# Nanobody design against a Hymenobacter head-tail connector protein

An aspartate on a helix near the N terminus stood out as the charged residue in a largely nonpolar site on the target, a head-tail connector protein from Hymenobacter. Around it lay a proline-bearing N-terminal loop and a helical surface rich in alanine and leucine. All structures and binding effects were computed with a model, not measured.

Target sequence: MPLPITLADAKAQCRIPDRDTAEDALLQSYLVVAGAVFEKLSKRSFDATGDEALTAGELAIAGQWLLLMVAHLYDTRQPVITDVRAVSVEVPKTLDFLMDLIRVPSL

Starting nanobody: EVQLVESGGGLVQAGGSLRLSCVASGISLAFKPLAWYRQPPGNERDWVATIRFLSTEYADSVKGRFTVSRDNAKNTLYLQMNSLEPEDTATYYCWDEYNKIWGQGTLVTVSS

Folding the sequences together gives this model.
């Protein structure tokens, strides 16, 4: 499953330095999960070709959705002390908004 | 019929400049992770530059001299190469990491 964002993009979103590789496997697993959730909710596929492929604009929105989802997964795996951060609480509404833009292809 | 086709290679004097193009057909390059690689004569293929969703990254040997960019309207990836050195002599390839597709390559020769 190809994604428009890379592990390096996900690390940048989470403010993890490129040289800090301690959580690369975890973040990669979040990318896989985020991609799978996107495809299930949008009923779109990153593998699609031709007329069913995500357009450039749709890939831009999907990329932003994936960054926010990975950051949400990364933040919410923390102990309760870190789960009170406003970013963790507020991310679901932004994710729903972005998903709604993609769920109706090429309007 | 998906293809990546590089162009813009050729012979150039040391200190000169070239701009390489990689034109895609059958797929869109927009917002996808793309890269340039090069293969010097008789050597392994080396990474040169990457353009990602949020950033660009360069091999240390080309930082400050090469610039990767893309033009969505032309469905084209570019590599602007300035201050060329004889060590930059290689066949240059574009790589679409999203679709796992290599281009055919374009030869750059830098004479001293």
């Amino acid at each position: 499953m190809p994604l428009p964002i890379t592990l390096a993009d996900a690390k940048a979103q989470c403010r993890i330095p490129d040289r800090d590789t301690a959580e690369d496997a975890l973040l990669q697993s979040y990318l896989v999960v985020a991609g799978a959730v996107f495809e299930k909710l949008s009923k779109r596929s990153f593998d699609a070709t031709g007329d069913e492929a995500l357009t450039a604009g749709e890939l831009a929105i999907a990329g932003q959705w994936l960054l926010l989802m990975v950051a949400h997964l990364y933040d919410t795996r923390q102990p309760v002390i870190t789960d009170v951060r406003a970013v963790s609480v507020e991310v679901p509404k932004t994710l729903d908004f972005l998903m709604d833009l993609i769920r109706v292809p090429s309007l | 019929e998906v293809q990546l086709v590089e162009s813009g290679g050729g012979l150039v004097q040391a200190g000169g400049s070239l701009r390489l193009s990689c034109v895609a057909s059958g797929i869109s390059l927009a917002f996808k992770p793309l890269a340039w690689y090069r293969q010097p004569p008789g050597n392994e293929r080396d990474w040169v530059a990457t353009i990602r969703f949020l950033s660009t990254e360069y091999a240390d040997s080309v930082k400050g001299r090469f610039t990767v960019s893309r033009d969505n309207a032309k469905n084209t990836l570019y590599l602007q190469m300035n201050s060329l050195e004889p060590e930059d002599t290689a066949t240059y390839y574009c790589w679409d990491e999203y679709n796992k597709i290599w281009g055919q390559g374009t030869l750059v020769t830098v004479s001293s």

Numbering runs sequentially along each chain and follows no antibody scheme. Each trial modified the current lead, the best design up to that point.

## Across the CDR loops

The first trial changed binder Lys32 to Leu in CDR1 and Leu54 to Ile in CDR2. Lys32 had rested against target Leu59, while Leu54 had touched target Asp9 and Leu67 and hydrogen-bonded to Asp9 through its backbone. All told, the variant was predicted to bind far more weakly. No reliable pose emerged, and neither edit could be blamed individually.

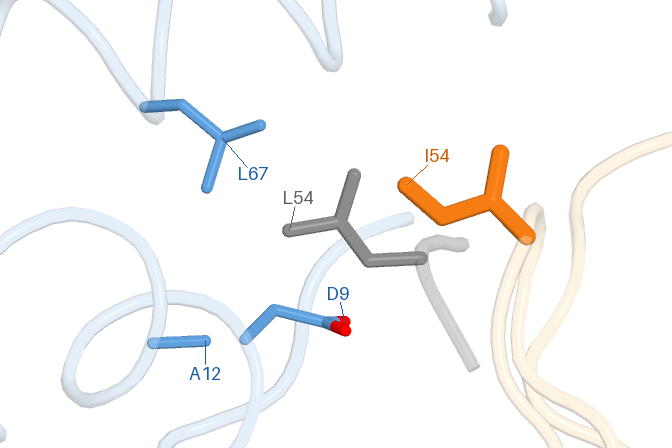
Leu54 to Ile, laid onto the earlier pose, with the old side chain gray, the new one orange, and target Asp9, Ala12 and Leu67 blue. Dashes in these pictures mark polar contacts in a single prediction; the text counts only contacts that most of the models share.

The second trial changed Leu29 to Ile, at a CDR1 position with no lasting target contact. Here, computed binding got much worse. The model could not place the variant with confidence, and the contacts did not explain why.

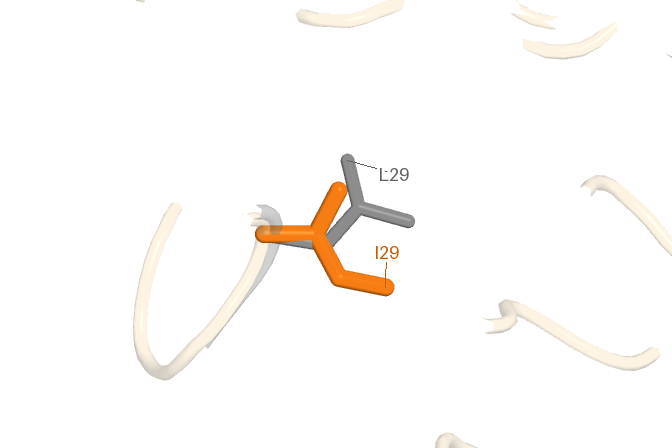
Leu29 to Ile, laid onto the earlier pose, with no target residue near enough to draw.

The third trial changed Tyr98 to Val in CDR3. The tyrosine had lain along target Pro2, Leu3 and Pro4 and hydrogen-bonded to the backbone of target Phe46. Adding this edit was expected to make binding far weaker. The variant had no dependable pose, perhaps because a short, branched side chain could not cover the loop as a flat ring did.

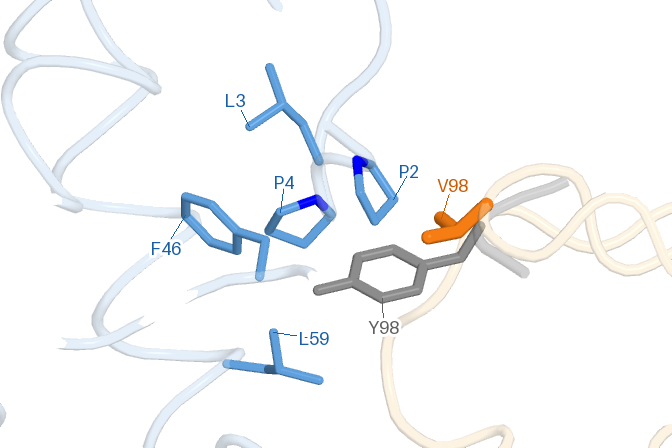
Tyr98 to Val, laid onto the earlier pose beside target Pro2, Leu3, Pro4, Phe46 and Leu59.

## CDR2 and the helix bearing Asp9

The fourth trial, still built on the starting design, changed Arg52 to Gly. The arginine had leaned on target Thr6, Ala8 and Asp9. When this edit was modeled, the complex was greatly stabilized, and the variant became the current lead.

Gly52 only grazed target Thr6 and Asp9, but binder Ser55 gained a backbone hydrogen bond to Asp9. Binder Leu54 reached target Gln13 and binder Phe31 reached target Leu59, although binder Phe53 left target Pro4. An arginine beside an aspartate might look attractive, yet its bulk had probably kept CDR2 from settling against the helix. Glycine's backbone freedom may also have helped.

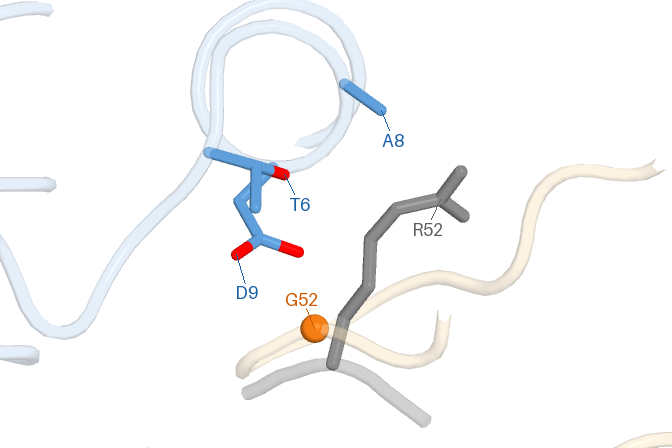
Arg52 to Gly beside target Thr6, Ala8 and Asp9.

The fifth trial changed Glu57 to Asp, shortening a CDR2 side chain that had touched target Ala8. The predicted interaction kept about the strength of the current lead, and the edit was not carried forward. Asp57 sat near the like charge of target Asp18, apparently at little net cost.

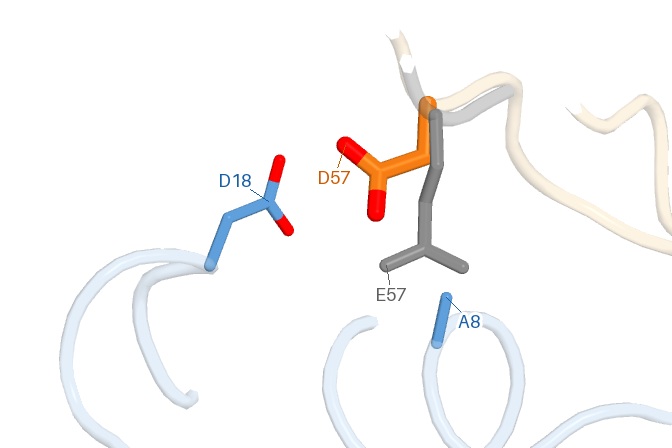
Glu57 to Asp with target Ala8 and Asp18.

## The N-terminal loop and neighboring helices

The sixth trial changed Tyr98 to Ile. In the current lead, the tyrosine spanned target Pro2, Leu3, Pro4, Phe46 and Leu59 and retained its hydrogen bond to the Phe46 backbone. Overall, the variant bound far more weakly in the model. Ile98 held only Pro2 and Leu3, while binder Phe31 lost target Ala56 and binder Lys32 lost target Leu59. New CDR2 contacts with target Ala8, Asp9 and Ala12 did not compensate, suggesting that hydrophobicity could not replace the ring's reach.

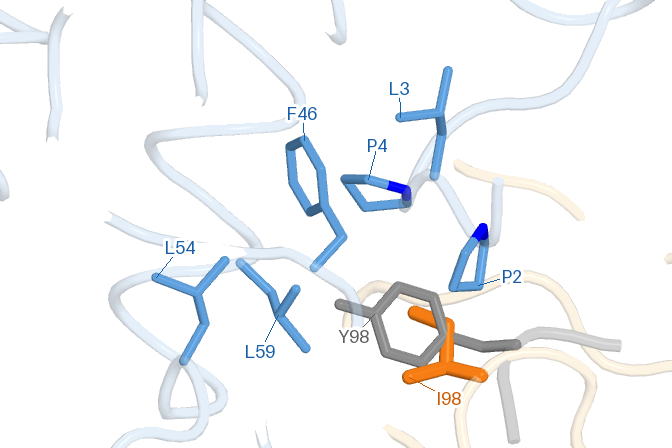
Tyr98 to Ile among target Pro2, Leu3, Pro4, Phe46 and Leu59.

The seventh trial changed Lys32 to Arg, where the lysine had lain against target Leu59. With this edit, predicted binding got worse. Arg32 merely brushed target Pro4 and Leu59, although binder Phe53 picked up a contact with target Asp9. Since the charge was preserved, the fit of lysine's slender hydrocarbon stem against the leucine was probably what mattered.

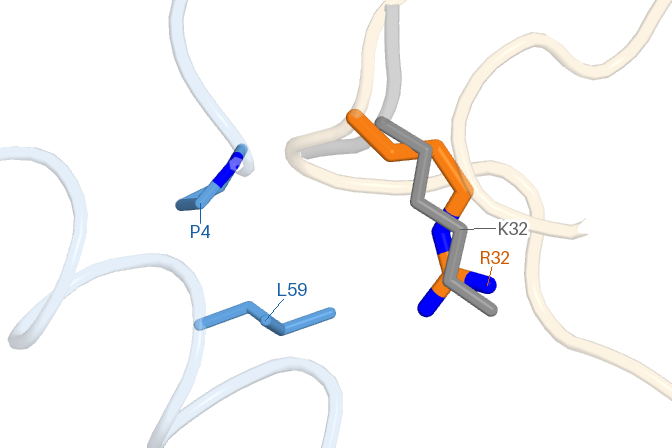
Lys32 to Arg near target Pro4 and Leu59.

The eighth trial changed binder Leu54 to Met and Ser55 to Asn. Leu54 had touched target Asp9, Gln13 and Leu67, and Ser55 had hydrogen-bonded to Asp9 through both backbone and side chain. Adding the pair was expected to leave binding about the same, and it was not kept. Met54 added target Ala12, while Asn55 lost the serine's side-chain bonding. Both kept their backbone bonds to Asp9, which may explain the tolerance, though a gain and a loss could also have canceled.

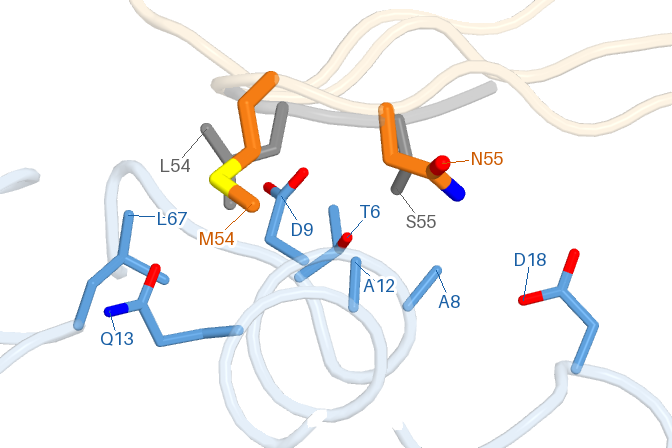
Leu54 to Met and Ser55 to Asn, with target residues including Asp9, Ala12, Gln13 and Leu67.

The ninth trial changed Tyr98 to Gln, replacing the ring that bridged the target's N-terminal loop, Phe46 and Leu59. The modeled complex was strongly destabilized. Gln98 retained only Leu59, and extra CDR2 contacts with target Ala8, Asp9 and Ala12 again fell short. A flexible polar amide seemed a poor match for this nonpolar patch.

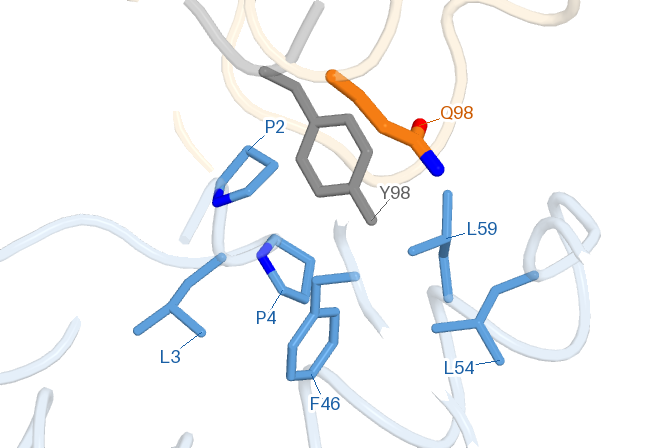
Tyr98 to Gln among target Pro2, Leu3, Pro4, Phe46 and Leu59.

## The binder's aromatic residues and their surroundings

The tenth trial changed Phe31 to Ile in CDR1 and Tyr98 to Trp. Phe31 had covered target Ala56, Leu59 and Ala60, and Tyr98 had filled the adjoining patch along the N-terminal loop. The computed interaction lost much strength against the current lead. No trustworthy pose was found. Tryptophan may have been too large or isoleucine too short, but the trial could not separate them.

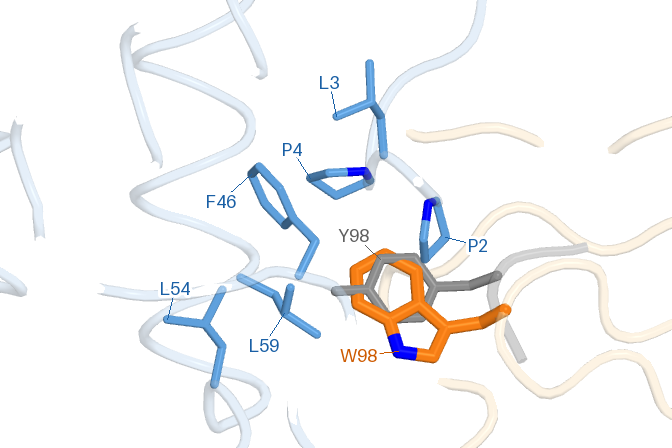
Tyr98 to Trp with target Pro2, Leu3, Pro4, Phe46 and Leu59.

The eleventh trial paired Phe31 to Ile with Phe53 to Leu in CDR2. Phe31 had the contacts just described, and Phe53 had nestled among target Ile5, Ala60, Gly63 and Leu67, its backbone bonded to target Asp9. On the whole, the variant was predicted to bind far more weakly. Ile31 kept only Ala60, and Leu53 kept only Ile5 and the backbone bond, although binder Leu54 gained target Ala12. Alanine and glycine leave shallow hollows on a helix, which broad rings probably filled better.

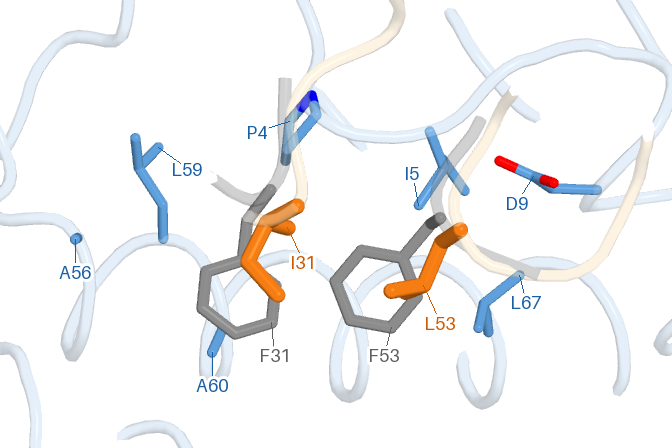
Phe53 to Leu and Phe31 to Ile, with target residues including Ile5, Ala56, Leu59, Ala60 and Leu67.

The twelfth trial changed Tyr98 to Phe, removing the hydroxyl that had bonded to the backbone of target Phe46. In this case, modeled binding stayed about where it was, and the tyrosine was retained. Phe98 lost the hydrogen bond but still touched target Pro2, Leu3, Pro4, Phe46 and Leu59. Alongside the Val, Ile and Gln results, this pointed to the ring as the important feature.

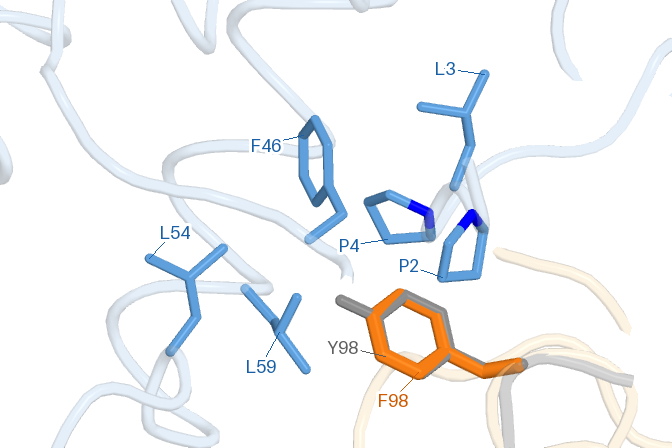
Tyr98 to Phe among target Pro2, Leu3, Pro4, Phe46 and Leu59.

## CDR1 and CDR2 along the target helices

The thirteenth trial changed Ser28 to Thr in CDR1 and Phe53 to Leu. Ser28 had skimmed target Ala56, while Phe53 had sat among target Ile5, Ala60, Gly63 and Leu67. Adding these edits was expected to weaken binding. Thr28 still skimmed Ala56, Leu53 lost Ala60 and Leu67, and binder Leu54 gained target Ala12. The missing ring was the likelier cause, though it was not tested alone.

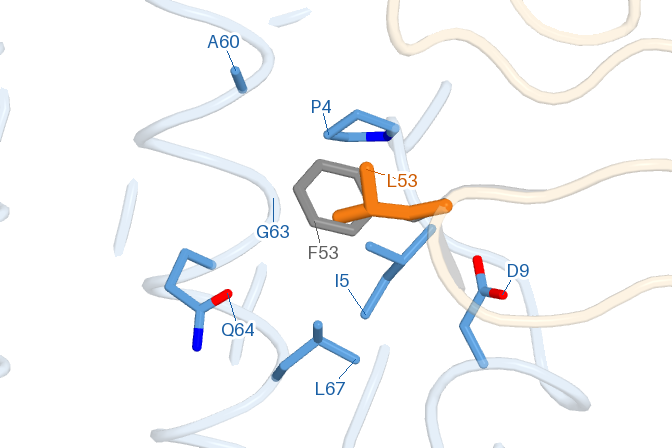
Phe53 to Leu, with target residues including Ile5, Ala60, Gly63 and Leu67.

The fourteenth trial changed Lys32 to Ser, shortening the side chain that met target Leu59. When this was modeled, the complex was destabilized. Ser32 made no persistent contact with the target. As with arginine, the cost seemed to follow the loss of a close fit against Leu59.

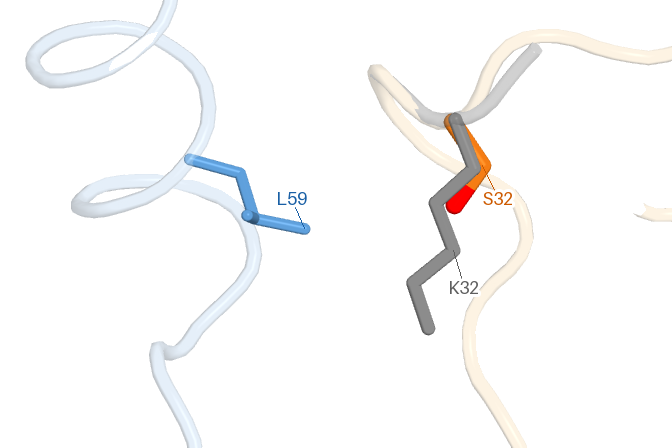
Lys32 to Ser beside target Leu59.

The fifteenth trial changed Phe31 to Met and Phe53 to Leu. Between them, the rings had covered target Ile5 and the helical face from Ala56 to Leu67. The predicted interaction was far weaker than that of the current lead. Met31 held only target Ala60, and Leu53 again lost target Ala60 and Leu67. Both variants that replaced the two rings fared worse than the Leu53 variant that kept Phe31, suggesting that Phe31 made its own contribution.

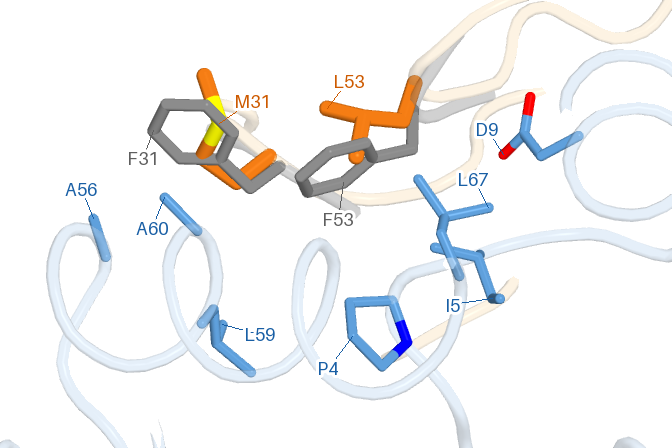
Phe53 to Leu and Phe31 to Met, with target residues including Ile5, Ala56, Leu59, Ala60 and Leu67.

The sixteenth trial changed binder Leu29 to Ile and Leu54 to Ile. Leu29 had made no stable target contact, while Leu54 had touched target Asp9, Gln13 and Leu67. All told, the variant was predicted to bind more strongly, and it became the current lead. Ile29 still lacked a lasting contact. Ile54 kept the leucine's contacts and backbone bond to Asp9 and added target Ala12.

A closer fit at position 54 was plausible, but Met54 had also reached Ala12 without a net gain, and neither edit was isolated here. Both had appeared in much poorer variants of the starting design, Leu29 to Ile on its own, so their effects may have depended on Gly52 or on the accompanying edits.

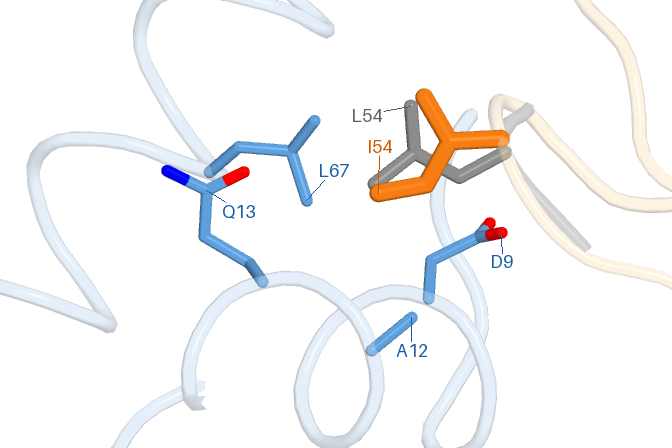
Leu54 to Ile with target Asp9, Ala12, Gln13 and Leu67.

## The whole interface

The best design carried Leu29 to Ile, Arg52 to Gly and Leu54 to Ile. It was predicted to bind far better than the starting nanobody, with a confidently modeled interface.

Final sequence: EVQLVESGGGLVQAGGSLRLSCVASGISIAFKPLAWYRQPPGNERDWVATIGFISTEYADSVKGRFTVSRDNAKNTLYLQMNSLEPEDTATYYCWDEYNKIWGQGTLVTVSS

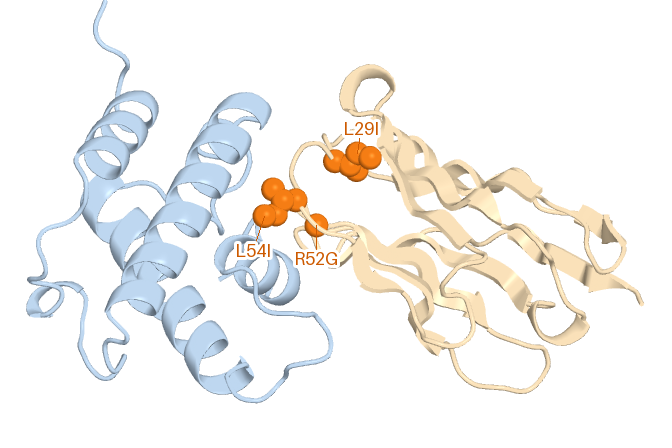
The final complex, with the target pale blue, the binder pale orange, and side chains that differ from the start as orange spheres.

The predictions favored a binder with aromatic rings over the target's nonpolar surface: Phe31 on target Ala56, Leu59 and Ala60, Phe53 between target Ile5 and the helix around Gly63, and Tyr or Phe at position 98 along the N-terminal loop. Binder Lys32 was preferred against target Leu59. Binder Pro33 touched target Pro4 and Thr6 but was never varied.

In CDR2, they favored glycine at 52, an aliphatic side chain such as isoleucine at 54, and backbone hydrogen bonds from positions 53 to 55 to target Asp9. They tolerated Asp at 57, and Asn at 55 alongside Met54. They argued against arginine at 52, arginine or serine at 32, nonaromatic side chains at 98, and trading the rings at 31 and 53 for smaller hydrophobic groups.